# Nanobody design against a K Homology domain-containing protein

Target, a eukaryotic K Homology domain-containing protein: MEIVENNQEQIKNNQQENLEIEDQKVNKDFDGEGFEENQDTNIVLEKIDQFSKNIEISQQEENKKKYELRRIPIPPHRMTPLRNSWEKIVTTIVENLKLQIRMNTKRKSIEIKTSDFTEENNAISRATDFLKAFCLGFELNDAVALLRLDDLYIETFEIKDVKNLHGDHLSRCIGRISGEKGKTKFAIENATRTRICLADQKVHLLGSYANIKQARDAICALILGSPPGKVYSSLRYISKRYTEKF

Starting nanobody, numbered sequentially along the chain: QVQLVESGGGLVQAGGSLRLSCAASERSSSIFGMGWFRQAPGKEREFVAAILWLIGSTDYADSVKGRFTISRDNNKNTISLQMNSLKPEDTAVYYCAAMLGLWRPDLRDGYDHWGQGTQVTVSS

All structures and effects on binding described here were predicted by computation, and none was measured.

1. The starting nanobody received phenylalanine in place of Trp53 and isoleucine in place of Leu54, both in CDR2. The modelled interface improved, and this design became the incumbent. Phe53 lay against target Arg148 as the tryptophan had, so a smaller ring seemed sufficient there. Leu54 had touched target Thr92, Asn96, Val144, Leu147 and Arg148, whereas Ile54 kept only Asn96 and Arg148. Elsewhere, binder Asn77 gained a hydrogen bond to target Arg148, and binder Asp112 a salt bridge with target Arg193. These polar contacts may have outweighed the lost packing, but neither mutation was tested alone.

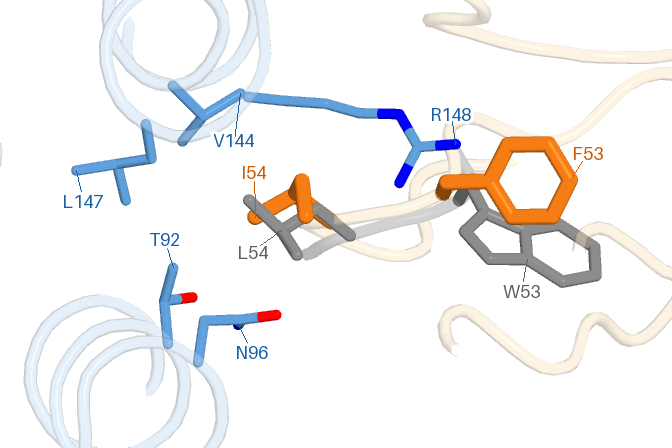
Phenylalanine in place of Trp53 and isoleucine in place of Leu54, with old side chains in gray, new ones in orange, and target Thr92, Asn96, Val144, Leu147 and Arg148 in blue. Each close-up shows one of several predicted models, with close polar atoms joined by dashes; a bond that most other predictions lack is treated as absent in the text.

2. Serine in place of Leu52 in CDR2 was paired with aspartate in place of Gly101 in CDR3. The modelled interface deteriorated sharply, and the incumbent stayed. Binder Leu52 had rested against target Asn141, while Gly101 had only grazed target Leu149. The variant could not be placed reliably on the target, so its contacts were unknown. Serine offered less packing surface than leucine, and aspartate added bulk and charge where there had been no side chain. Either could have contributed.

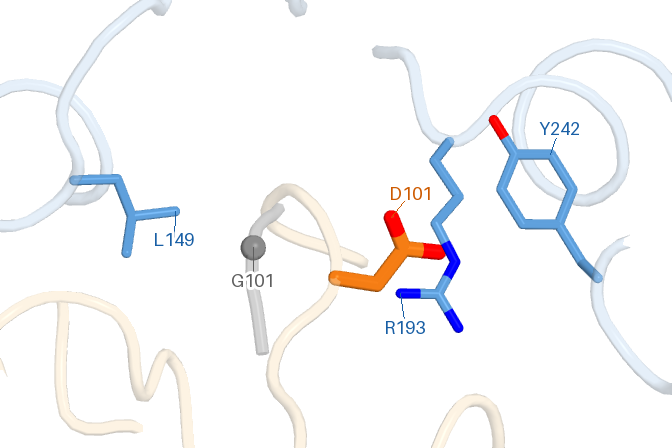
Aspartate in place of Gly101, overlaid on the incumbent's pose, with target Leu149, Arg193 and Tyr242.

3. This trial put tyrosine in place of Ser30, glutamate in place of Ile54 and asparagine in place of Arg104, one mutation in each CDR. The modelled interface deteriorated greatly, and all were discarded. In the incumbent, Ser30 had lightly touched target Leu149, and Ile54 had packed against target Asn96 and Arg148. Binder Arg104 had made a backbone hydrogen bond to target Arg195 while lying near the like charge of target Arg193. Removing that possible repulsion did not rescue the combination, and no dependable binding geometry emerged to show why.

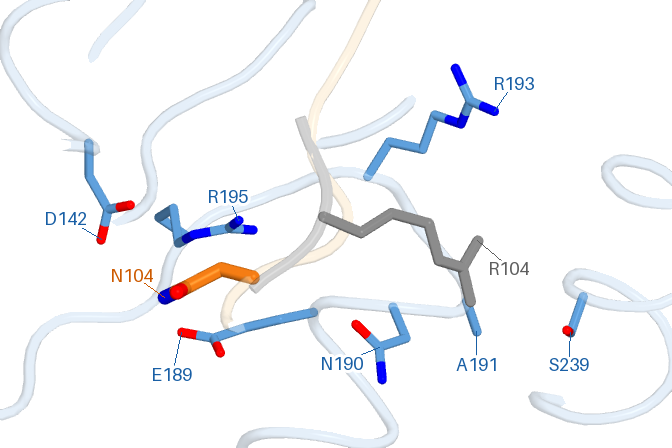
Asparagine in place of Arg104, overlaid on the incumbent's pose, with target residues including Asn190, Arg193 and Arg195.

4. With glutamate in place of Ser29 in CDR1 and serine in place of Pro105 in CDR3, the modelled interface deteriorated markedly. The incumbent was kept. Its Ser29 had skimmed target Arg148, Leu149 and Asp150, and its Pro105 had sat against target Asn190 and Arg195. The variant's position on the target was uncertain. Glutamate may have been repelled by target Asp150, or the small serine may have failed to replace the packing of the proline ring.

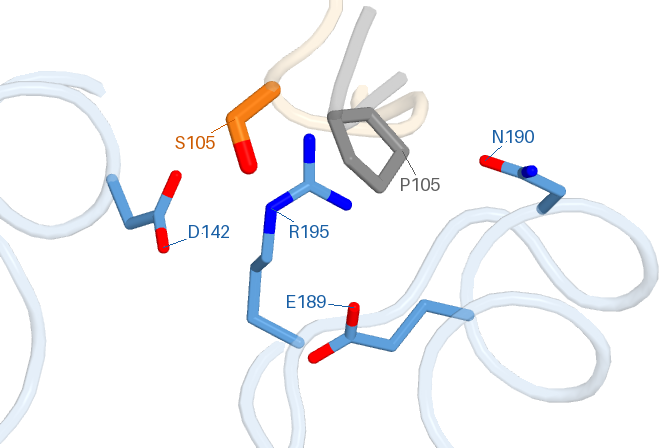
Serine in place of Pro105, superimposed on the incumbent's pose, with target Asp142, Glu189, Asn190 and Arg195.

5. The binder was given phenylalanine in place of Leu52, threonine in place of Ser57 and alanine in place of Gly101. A large deterioration of the modelled interface followed, and none was retained. In CDR2, Leu52 had packed against target Asn141 and Ser57 had hydrogen-bonded to it, while Gly101 in CDR3 had just reached target Leu149. Each mutation enlarged its residue, so crowding was plausible, although there was no trustworthy model of the complex in which to check it.

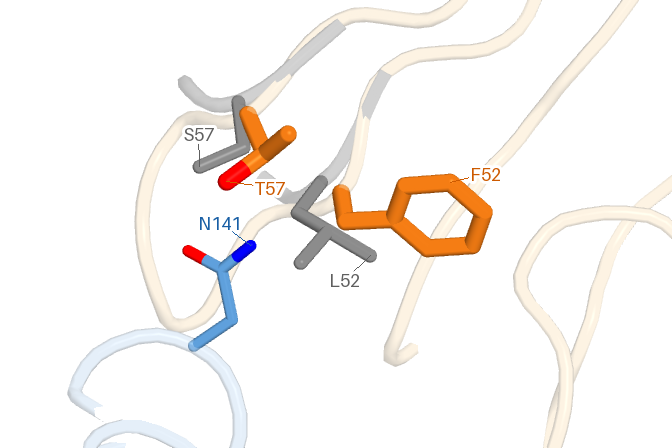
Phenylalanine in place of Leu52 and threonine in place of Ser57, overlaid on the incumbent's pose, with target Asn141.

6. Valine in place of Phe32 in CDR1 was combined with arginine in place of both Trp103 and Pro105 in CDR3. The modelled interface deteriorated, leaving the incumbent unchanged. Binder Phe32 had covered a hydrophobic patch formed by target Val144, Ala145 and Leu149. Binder Trp103 had made a backbone hydrogen bond to target Arg195, and binder Pro105 had packed against target Asn190 and Arg195. The new contacts could not be assigned with confidence. Valine probably covered less of the patch, and the arginines may have been unwelcome beside the positive charge of target Arg195.

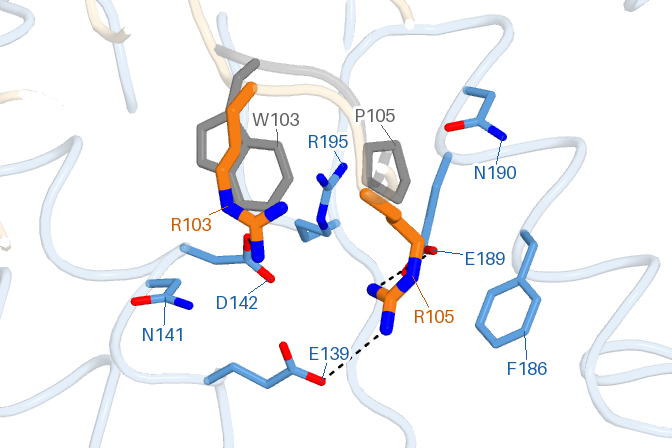
Arginine in place of both Trp103 and Pro105, with target residues including Asn141, Asp142, Glu189, Asn190 and Arg195.

7. Threonine in place of Arg104 was tried alone in CDR3. The modelled interface deteriorated severely, and the mutation was dropped. It removed a positive charge near target Arg193, and the old backbone hydrogen bond to target Arg195 did not in principle require arginine. Even so, the variant found no well-defined position on the target. The old contacts did not explain this result, though a β-branched residue may have suited the loop's shape poorly.

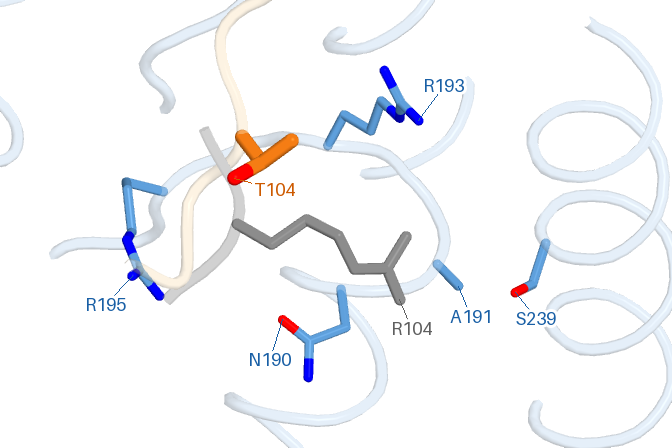
Threonine in place of Arg104, with target Asn190, Ala191, Arg193, Arg195 and Ser239.

8. The only mutation in this trial was serine in place of Gly101. The modelled interface deteriorated steeply, so the incumbent kept its glycine. That CDR3 residue had made only glancing contact with target Leu149, yet adding a small side chain left the binding geometry unresolved. Glycine fits tight spaces and adopts backbone angles that other residues disfavor. A need for either property would also fit the earlier results with aspartate and alanine here.

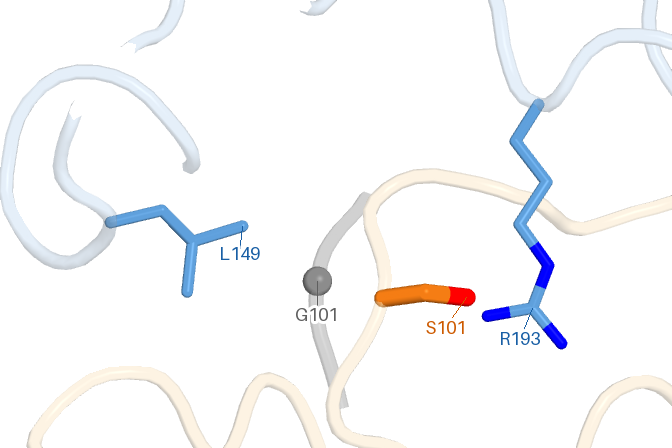
Serine in place of Gly101, superimposed on the incumbent's pose, with target Leu149 and Arg193.

9. Tyrosine in place of Leu102 in CDR3 made the modelled interface deteriorate substantially, and it was not adopted. The leucine had nestled against target Leu152, Thr194 and Leu206, a largely nonpolar surface built from loop and strand residues. No reliable contacts could be read for the tyrosine. Its long, flat ring and polar hydroxyl may have fitted this surface less well than leucine's compact aliphatic branch.

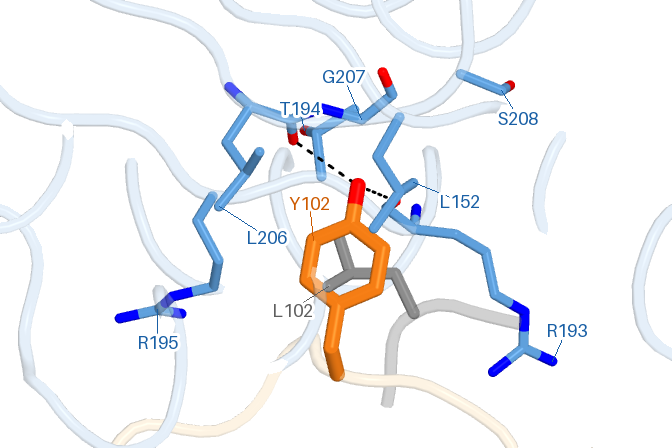
Tyrosine in place of Leu102, with target residues including Leu152, Thr194 and Leu206.

10. CDR3 received phenylalanine in place of Leu100, leucine in place of Gly101 and tryptophan in place of Arg104. The modelled interface deteriorated heavily, and the incumbent remained. Binder Leu100 and Arg104 had formed backbone hydrogen bonds to target Arg193 and Arg195, respectively, with binder Gly101 brushing target Leu149. The variant had no convincing placement. Added bulk may have kept the loop's backbone from approaching the target, and trial 8 suggested that losing the glycine could have been enough.

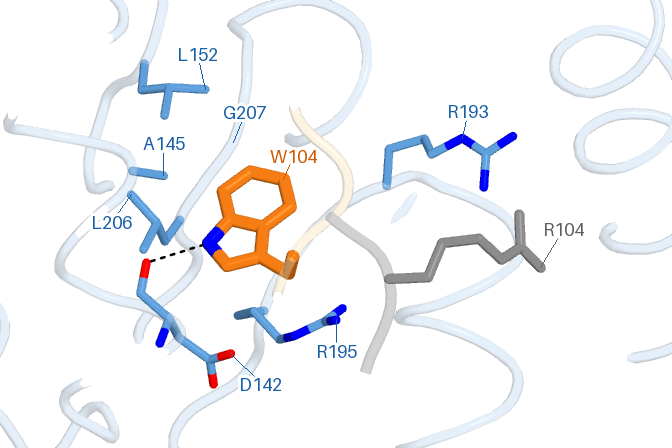
Tryptophan in place of Arg104, with target residues including Leu152, Arg193, Arg195 and Leu206.

11. Tyrosine in place of Pro105 was tried alone in CDR3. The modelled interface improved greatly, and the variant became the incumbent. Proline had packed against target Asn190 and Arg195, and tyrosine extended that packing to Phe186 and Glu189 on the target helix. It also hydrogen-bonded to target Glu189 and Arg195 and made a backbone hydrogen bond to target Asn190. Its longer reach, its hydroxyl and a backbone amide hydrogen that proline lacks were all plausible advantages. In CDR1, Ser29 gained packing and a backbone-to-backbone hydrogen bond with target Asp150, and Phe32 gained contact with target Arg148. The improvement came despite losses in CDR2, where Leu52 and Ser57 parted from target Asn141, and Ile55 from target Leu140.

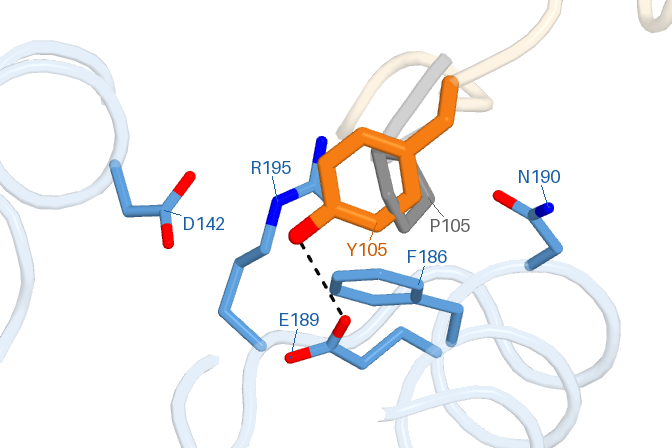
Tyrosine in place of Pro105, with target Asp142, Phe186, Glu189, Asn190 and Arg195.

12. Farther along CDR3, asparagine was put in place of Gly110. The modelled interface deteriorated sharply, and the incumbent stood. The glycine had made a backbone hydrogen bond to target Arg193, whereas the variant's contacts were too uncertain to describe. A side chain here may have crowded its neighbors or shifted the backbone away from the geometry that this bond required.

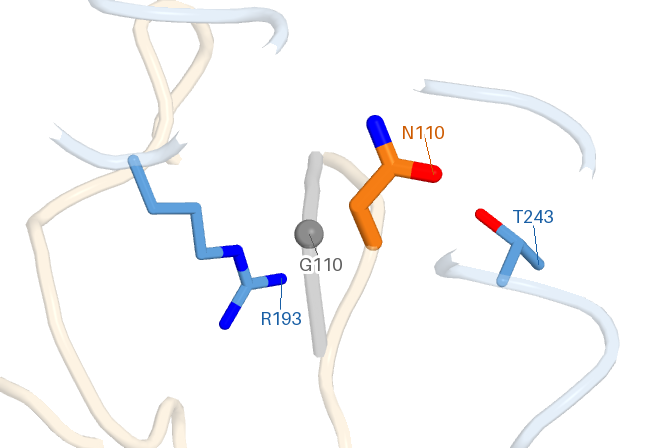
Asparagine in place of Gly110, overlaid on the incumbent's pose, with target Arg193 and Thr243.

13. Threonine in place of Arg104, proline in place of Tyr105 and asparagine in place of Gly110 were introduced together in CDR3. The modelled interface deteriorated by a wide margin, and the set was discarded. In this incumbent, Arg104 still lay near target Arg193 but hydrogen-bonded to target Ser239 and the backbone of target Asn190. Threonine was probably too short to do the same. Proline removed the side chain that had engaged target Phe186 and Glu189, and asparagine again put the backbone bond to target Arg193 at risk. No credible complex was predicted, in keeping with the poorer showing of each residue in earlier single-mutation comparisons.

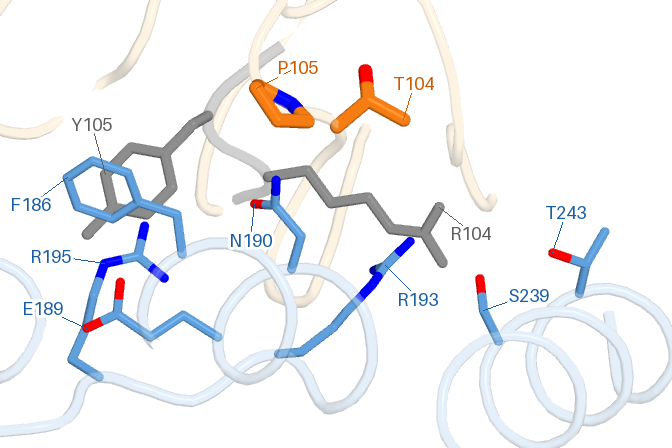
Proline in place of Tyr105 and threonine in place of Arg104, overlaid on the incumbent's pose, with target residues including Phe186, Glu189, Asn190 and Ser239.

14. The binder took leucine in place of Phe53, valine in place of Leu102 and glutamate in place of Arg104. Its modelled interface deteriorated markedly, and the incumbent was retained. In CDR2, Phe53 had lain against target Arg148, and in CDR3, Leu102 had contacted target Leu149, Leu152, Arg193, Thr194 and Leu206. The mutations removed an aromatic face from the first site and shortened the side chain at the second. Glutamate might have attracted target Arg193, but it could not donate hydrogen bonds as arginine could. With the variant's placement in doubt, these explanations remained conjecture.

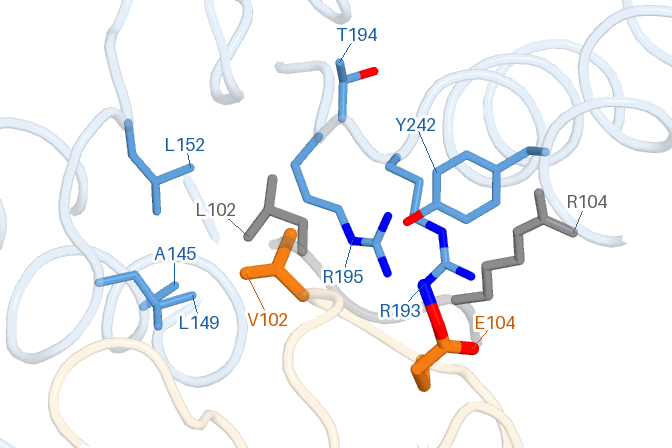
Valine in place of Leu102 and glutamate in place of Arg104, with target residues including Leu149, Leu152, Arg193 and Thr194.

15. Tyrosine in place of Ser29 in CDR1 was combined with histidine in place of Arg104 and glutamine in place of Tyr105 in CDR3. The modelled interface improved, and all three mutations passed into the incumbent. Binder Tyr29 gave up the serine's hydrogen bonds to target Asp150 and only grazed target Arg148, Leu149 and Asp150. Binder His104 lost the arginine's hydrogen bonds but packed against target Asn190 and, being mostly neutral, may have eased repulsion from target Arg193. Binder Gln105 kept the packing against target Phe186, Asn190 and Arg195, the hydrogen bond to Glu189 and the backbone bond to Asn190. It no longer packed against target Glu189 or hydrogen-bonded to Arg195. The contacts alone did not account for the gain, and no single mutation could be credited.

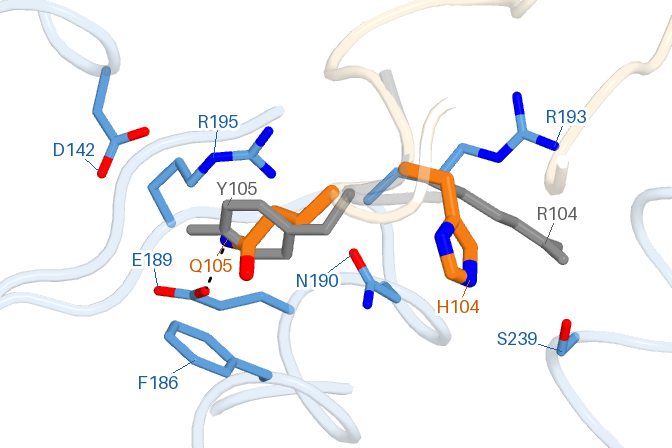
Glutamine in place of Tyr105 and histidine in place of Arg104, with target residues including Phe186, Glu189, Asn190, Arg193 and Arg195.

The best design overall came from trial 15. It differed from the starting nanobody by Tyr29, Phe53, Ile54, His104 and Gln105, and its modelled interface was greatly improved and confidently predicted.

Final nanobody: QVQLVESGGGLVQAGGSLRLSCAASERSYSIFGMGWFRQAPGKEREFVAAILFIIGSTDYADSVKGRFTISRDNNKNTISLQMNSLKPEDTAVYYCAAMLGLWHQDLRDGYDHWGQGTQVTVSS

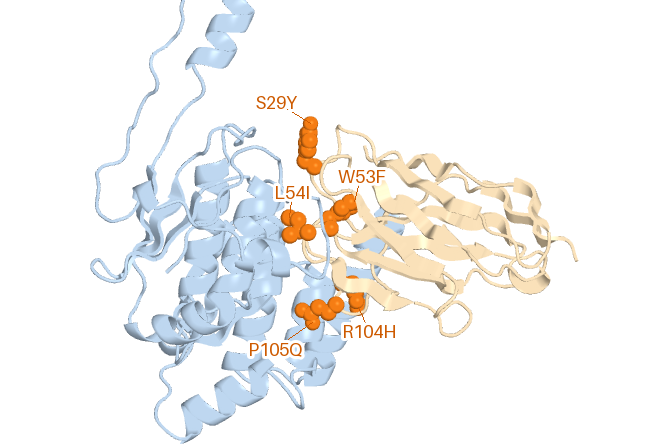
The whole final complex, with the target in pale blue, the binder in pale orange and the side chains that differ from the start as orange spheres.

The predictions favored a binder that engaged two regions of the target. The first was the helical surface around target Arg148. Binder Phe32, Phe53 and Ile54 packed against that arginine, while binder Ile31 and framework Asn74 made backbone hydrogen bonds to it and framework Asn77 also hydrogen-bonded to it. Binder Phe32 and Ile55 covered nearby target Val144. Aromatic side chains at binder positions 32 and 53 and aliphatic ones at 54 and 55 appeared to suit this region, though none was tested in isolation.

The second region, around target Phe186 to Arg195, was met by CDR3. Here the predictions favored leucine at binder position 102, against target Leu152 and Leu206, and a side chain at 105 able both to pack against target Phe186 and to hydrogen-bond to Glu189, as tyrosine and glutamine did. Backbone hydrogen bonds from binder Leu100 and Trp103, and the salt bridge from binder Asp112, engaged target Arg193 and Arg195. Histidine was the only replacement at binder position 104 to appear in an improved design, and simply removing the positive charge was not enough. The clearest things to avoid in the binder, each predicted from a single mutation, were tyrosine at 102, threonine at 104, a return to proline at 105, and the loss of Gly101 or Gly110.